# Mutating a minibinder against a Rhodothermus transporter

The starting design is a 63-residue minibinder whose two helices and connecting loop all touch its target, a transporter from Rhodothermus.

Target sequence: MPYLRLRAYGLITALLCLAGSVQAQTPPLTADRPGIGIGTGVVLPETFQIEGGFAYDRAPRFNGYSFGQVLLRYGLNPLVELRVGLQSYRIEDYPRNVELKGVQDPTVGFKVALHDRSGLYVPSAAALFEVRLPVGDRVFRAASVQPTATLALDWPLLPGFSISANGTFTSYWVDSRRFDEGLMTATLNVTLSEALPSGAYFGYAQLFVPGRNQHYLEGGLTLLLTPDLQFDVNGGVGLHERETYFIGAGLVRRFRF

Starting binder: MSKKRKKLIDELGDDVNWYIEEQDLFPPPFRENGDISKGIEEIIDMYLEKLDELEESGEDDDD

Backbone model:
């Protein structure tokens, strides 16, 4: 009965492939854009994700444009994701035709899932460690390598509602002097629809830089065009200066291997 | 020093002051400042080129 056994193996193999195909569906992507803060999710193992977009900033005496905002993310294992930030080509236009332009510094780093369960009292958590490499164009190049650490937390409140928080610290040198900067965010996240998967957020940020503190309000919208493709828009205002606002739009694409 | 030359130098001073005052108004990822001294040097280089062009053109207003 060699033909019967061979046909049986062929059928069993086809059913296993078909069953495996059905079982291989992954959850929709989660992105770290839009917005100032980041989430607690890491990219799935052996998955590559590209995030990018455009931003416009308005200040009393300049307009800023960022083209790219490129972030590459790769899932190394269920807990760790590698990251490379290519960032943007940036243009800053000041009065009297003073224009500063160039490629920003890249970053390299990793994100670690610290706690992936959430409850009423225990958030999900992740840590992000990055270094900024001072190899960009002169006007946007850092004086030294700048290490950064971020703690991200997320609490579910109700179905379709969560609060996220970030704390970020960076320390860097200019000549022989050390400077410290901090950033804190708090964000309300809302699911708008599950059928046309979309969400919104509203957030607050506080930037601590040498000599001053800055405060921002921001909000945005996300739309999942497919489980592997997100479109987003966002914007915000500075609370400390008139005519200080920003807007952005972007895309996120996930590739699975 | 000509009137046009003095005007360019005054503008250089204003633009440098404005550049310094306008740092740190936006958070990452919207903006990350570079080394401020390098931005100032770039502004200075722009005005040095304008001054050279003024001298080469012969359009100096003190004639």

Helix 1 rests against the target's Arg61 and Tyr94 to Arg96, the loop runs across the target's strands, and helix 2 meets its Val98 and Arg138. All structures and effects on binding here come from a prediction model, and none is measured. Each round mutates the reference, the best design so far.

## Round 1

What does E32Q + G34I do in the binder's loop?

Result: The design is predicted to bind more tightly and becomes the reference. Glu32 forms a salt bridge with target Arg132, whereas Gln32 packs against Arg132 and Gln104 and hydrogen-bonds to the Asp105 backbone. Gly34 only grazes the target, while Ile34 lies against its Phe140 and Arg141. Added hydrophobic contact and a neutral amide near an acidic residue could both help, but their effects cannot be separated.

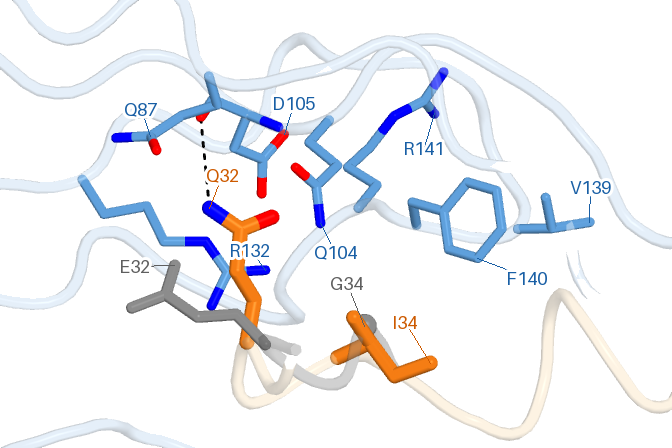
E32Q + G34I near target Gln104, Asp105, Arg132, Phe140 and Arg141, with old side chains gray, new ones orange and target residues blue. Dashes in these pictures mark polar contacts in a single prediction; the description keeps to bonds found in a majority of the models.

## Round 2

How does D15N fare in helix 1?

Result: Computed binding goes up, and the mutation joins the reference. Asp15 pairs with target Arg96; Asn15 instead hydrogen-bonds to the target's Pro95 backbone and touches Val98. An amide can donate a hydrogen bond where a carboxylate cannot, which may explain the gain. The binder's Glu11 and Asp14 still engage Arg96.

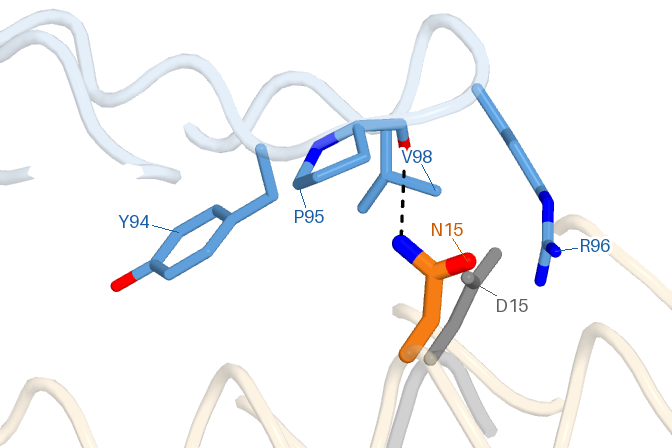
D15N beside target Pro95, Arg96 and Val98.

## Round 3

What follows from E21F in helix 1 with R31K in the loop?

Result: E21F + R31K is expected to be a much weaker binder and is discarded. In the reference, Glu21 only brushes target Arg212 and Arg242, and Arg31 forms a salt bridge with target Glu181. The variant cannot be placed reliably on the target, so contacts cannot reveal which mutation is responsible.

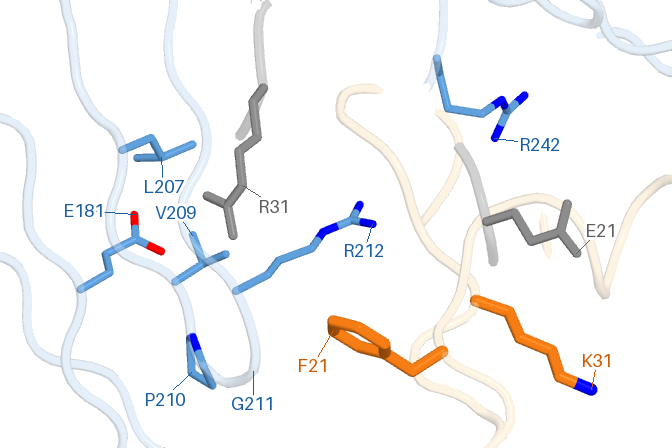
E21F + R31K laid onto the earlier design's pose, near target Glu181, Arg212 and Arg242.

## Round 4

What happens with D35S, at the end of the loop?

Result: It is expected to hurt binding, so Asp35 stays. Both residues form a backbone-to-backbone hydrogen bond with target Arg141 and pack against Ala143, leaving no local explanation. Farther away, binder Arg31 loses its salt bridge with target Glu181.

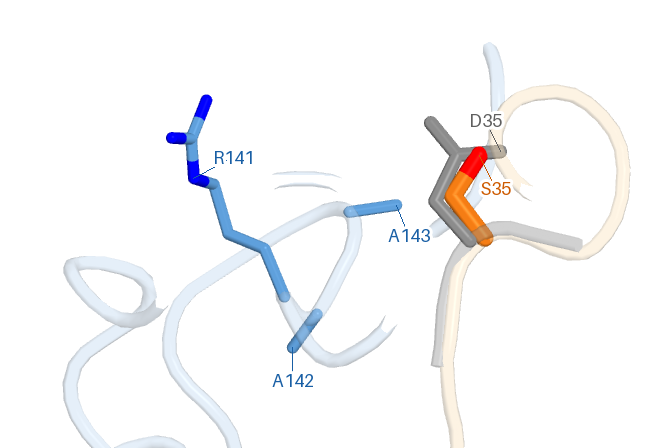
D35S alongside target Arg141, Ala142 and Ala143.

## Round 5

How does N15E + P28W affect helix 1 and the loop?

Result: The variant is predicted to bind more weakly and is dropped. Glu15 still touches target Val98 but lacks asparagine's hydrogen bond to the Pro95 backbone, consistent with a preference for an amide. Pro28 rests on target Leu183, while the bulkier Trp28 merely skims Ile36, Leu207 and Tyr216. Either loss could matter.

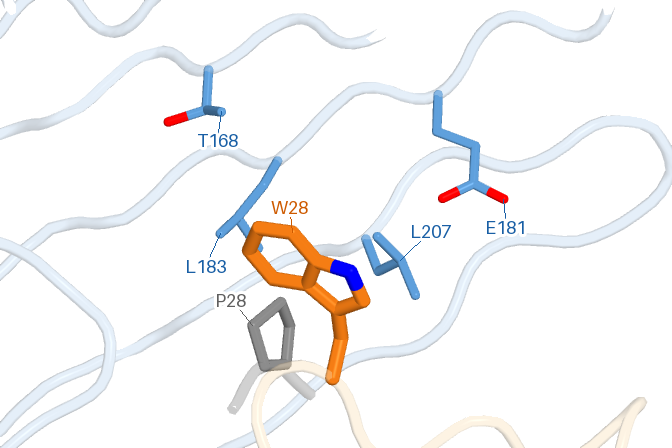
P28W near target Glu181, Leu183 and Leu207.

## Round 6

What about E11L in helix 1 together with D35N in the loop?

Result: Computed binding goes down sharply for E11L + D35N, and neither is kept. Leu11 touches target Arg96 but cannot form glutamate's salt bridge, and binder Asp14 loses its bridge to that arginine too. Asn35 stays against target Ala143 but loses the backbone bond to Arg141. Two separate patches are disturbed, so the cost cannot be assigned to one.

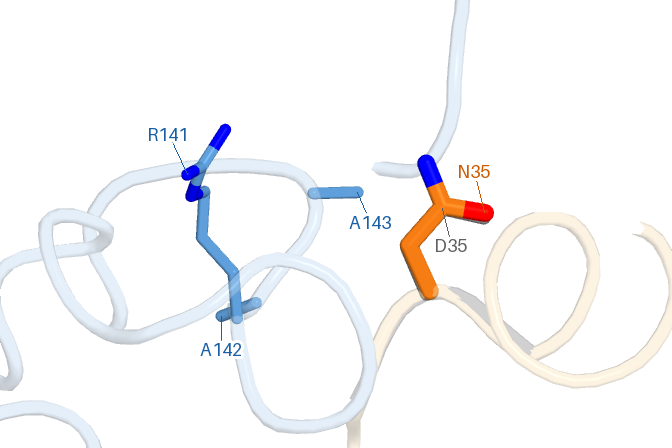
D35N next to target Arg141 and Ala143.

## Round 7

What does the loop mutation L25N do?

Result: Predicted binding is about the same, and the reference stands. Leu25 packs against target Arg242 and Thr244, and its backbone hydrogen-bonds to Tyr216 and His240. Asn25 instead hydrogen-bonds to target Arg212 and touches Glu241. The new polar contact may offset what is lost.

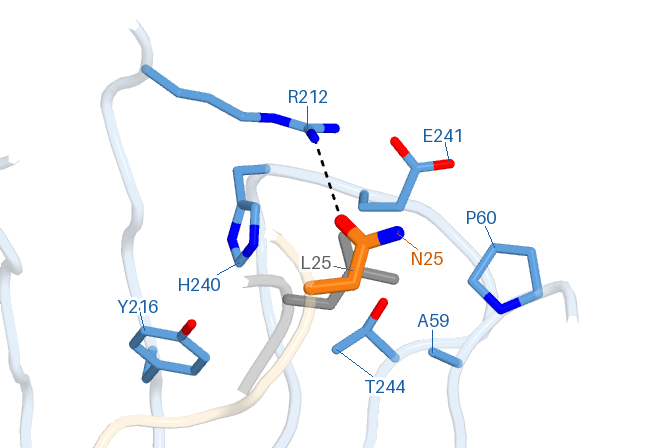
L25N among target Arg212, Tyr216, His240, Glu241 and Thr244.

## Round 8

How does the loop respond to F26V?

Result: Computed binding hardly moves, so Phe26 remains. Its ring spans target Asp57, Arg58, Ala59, Phe62 and Thr244, of which the smaller valine reaches only Phe62. The binder's Leu25 and Pro27 pick up Ala59 and Asp57, respectively, and may compensate.

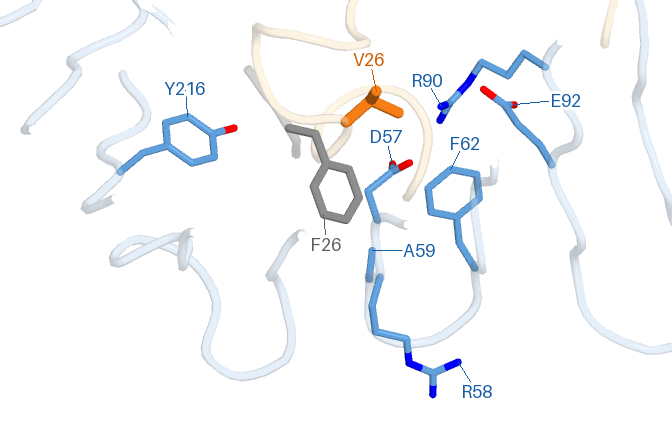
F26V near target Asp57, Arg58, Ala59 and Phe62.

## Round 9

What comes of W18F + L25A, in helix 1 and the loop?

Result: The pair is expected to hurt binding and is set aside. Phe18 keeps tryptophan's contacts with target Arg61 and Pro95 but misses Arg96. Ala25 retains the backbone bond to target Tyr216, losing the one to His240 and the packing on Arg242 and Thr244. Reduced surface coverage is a plausible cause, though neither mutation is tested alone.

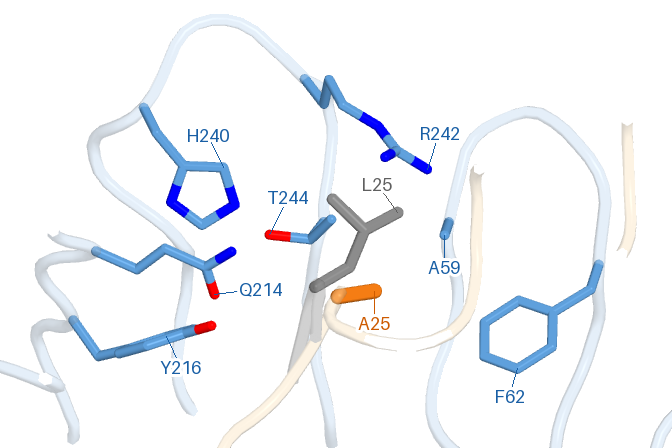
L25A near target Tyr216, His240, Arg242 and Thr244.

## Round 10

What is the effect of E41M in helix 2?

Result: Predicted binding is essentially unchanged, and Glu41 is retained. Its salt bridge with target Arg138 gives way to a glancing methionine contact. The binder's Glu42 and Asp45 also pair with that arginine, probably making this bridge dispensable.

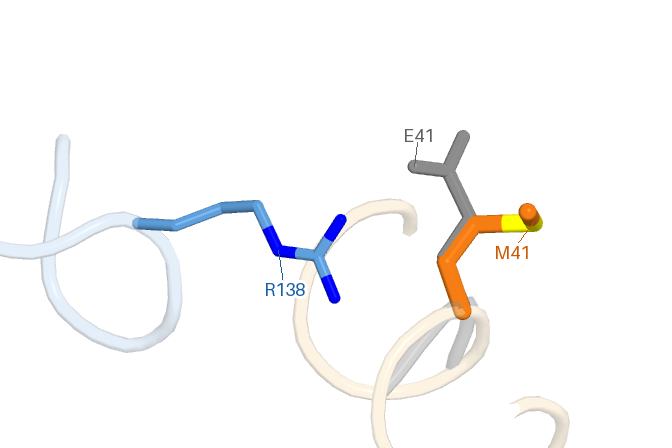
E41M beside target Arg138.

## Round 11

How does E11D in helix 1 combine with Q23M in the loop?

Result: E11D + Q23M is expected to be a weaker binder and is not kept. Asp11 preserves the salt bridge with target Arg96. Gln23 hydrogen-bonds to target Tyr94 and, through the backbone, Arg212, while Met23 makes no lasting contact. That suggests a cost at position 23, but the shorter acid may contribute, and binder Asn15 also loses its bond to target Pro95.

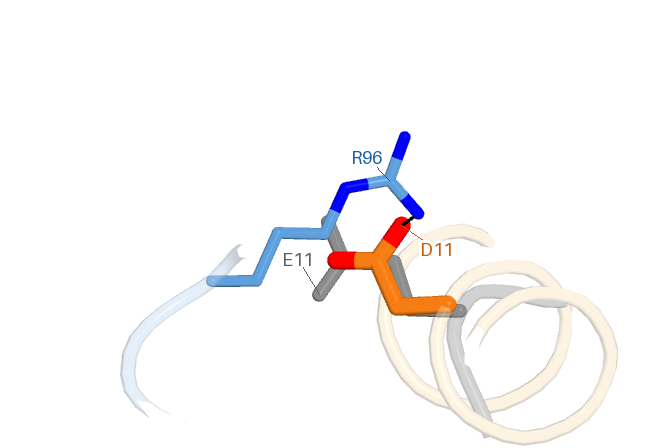
E11D beside target Arg96.

## Round 12

What does F30Y, an added hydroxyl in the loop, bring?

Result: Computed binding stays level, as does the reference. Tyr30 keeps phenylalanine's packing on target Ala55 and Phe246, loses Asp57, and gains hydrogen bonds to Asn234 and, through the backbone, Arg90. Binder Arg31 switches from target Glu181 to Glu92, close to the like-charged Arg90. Gains and losses appear to cancel.

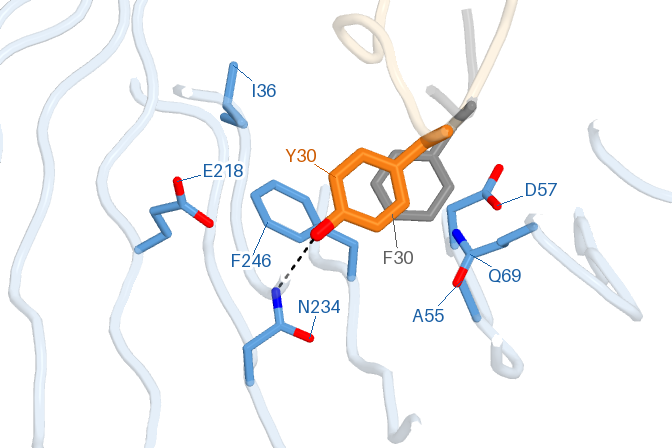
F30Y near target Ala55, Asp57, Asn234 and Phe246.

## Round 13

How does F26I play out in the loop?

Result: The variant is predicted to bind about as tightly as the reference and is not adopted. Like valine, Ile26 keeps only target Phe62 from the ring's contacts, and binder Leu25 again picks up target Ala59. An aromatic side chain seems optional here.

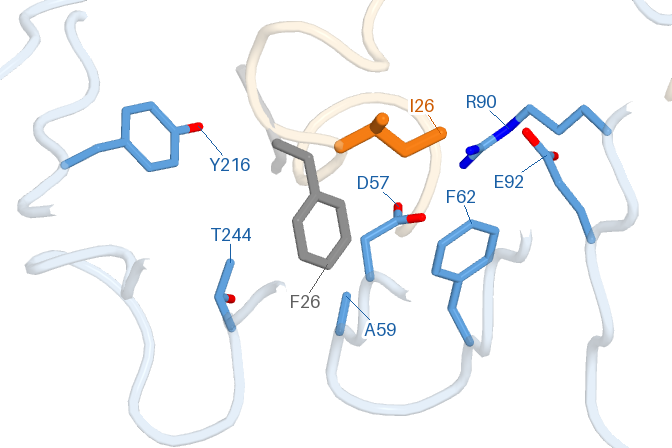
F26I near target Asp57, Ala59, Phe62 and Thr244.

## Round 14

What happens when the loop carries R31Y?

Result: No clear change in binding is predicted, so Arg31 stays. Tyrosine replaces the salt bridge to target Glu181 with a hydrogen bond and packs against Leu207 and Val209. This mixed polar and hydrophobic patch apparently accepts either arrangement.

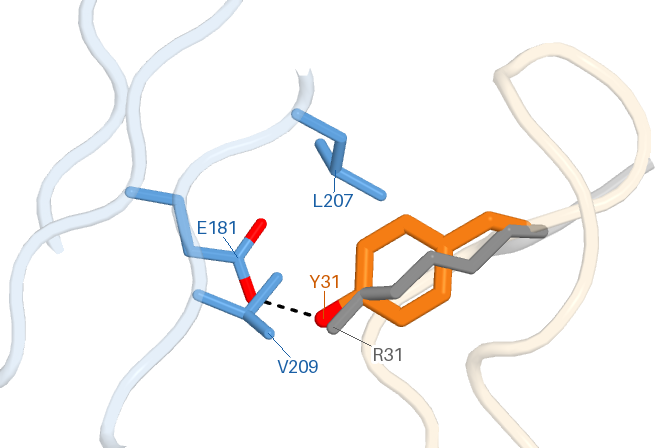
R31Y with target Glu181, Leu207 and Val209.

## Round 15

What does the loop pair F26L + D35V do?

Result: The design is predicted to bind far more weakly and is discarded. Leu26 keeps target Asp57, Phe62 and Thr244, losing Arg58 and Ala59. Val35 leaves target Arg141 and Ala143 for Phe179, and the binder's Gln32 and Asn33 lose their contacts with target Arg132. Since position 26 tolerates valine and isoleucine, D35V is the likelier cause, though it is not tested alone.

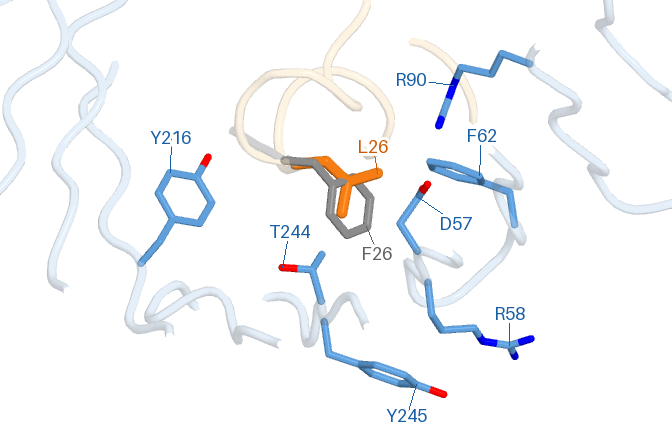
F26L near target Asp57, Arg58, Phe62 and Thr244.

## The final design

The best design carries D15N + E32Q + G34I. It has a confidently modelled interface and is predicted to bind much more tightly than the start.

Final binder: MSKKRKKLIDELGDNVNWYIEEQDLFPPPFRQNIDISKGIEEIIDMYLEKLDELEESGEDDDD

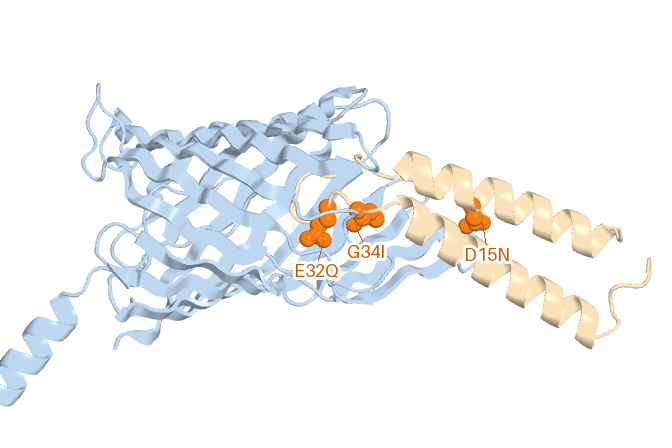
The whole final complex, with the target pale blue, the binder pale orange and side chains that differ from the start as orange spheres.

## What the predictions favor for this target

In helix 1, the predictions favor a neutral amide at binder position 15, by the target's Pro95 backbone. The best design surrounds it with acids at 11 and 14 for target Arg96 and a large aromatic at 18. Helix 2 offers acids to target Arg138, though the one at 41 appears expendable.

In the loop, they favor Gln32 and Ile34 together, against target Arg132, Phe140 and Arg141. Asp35 is worth keeping, since every design that replaces it is predicted to bind more weakly. There is more freedom elsewhere: position 25 accepts leucine or asparagine, 26 an aromatic or branched hydrophobic residue, 30 phenylalanine or tyrosine, and 31 arginine or tyrosine.

The predictions also argue against E21F + R31K, N15E + P28W, W18F + L25A and E11D + Q23M, although that evidence applies only to the pairs.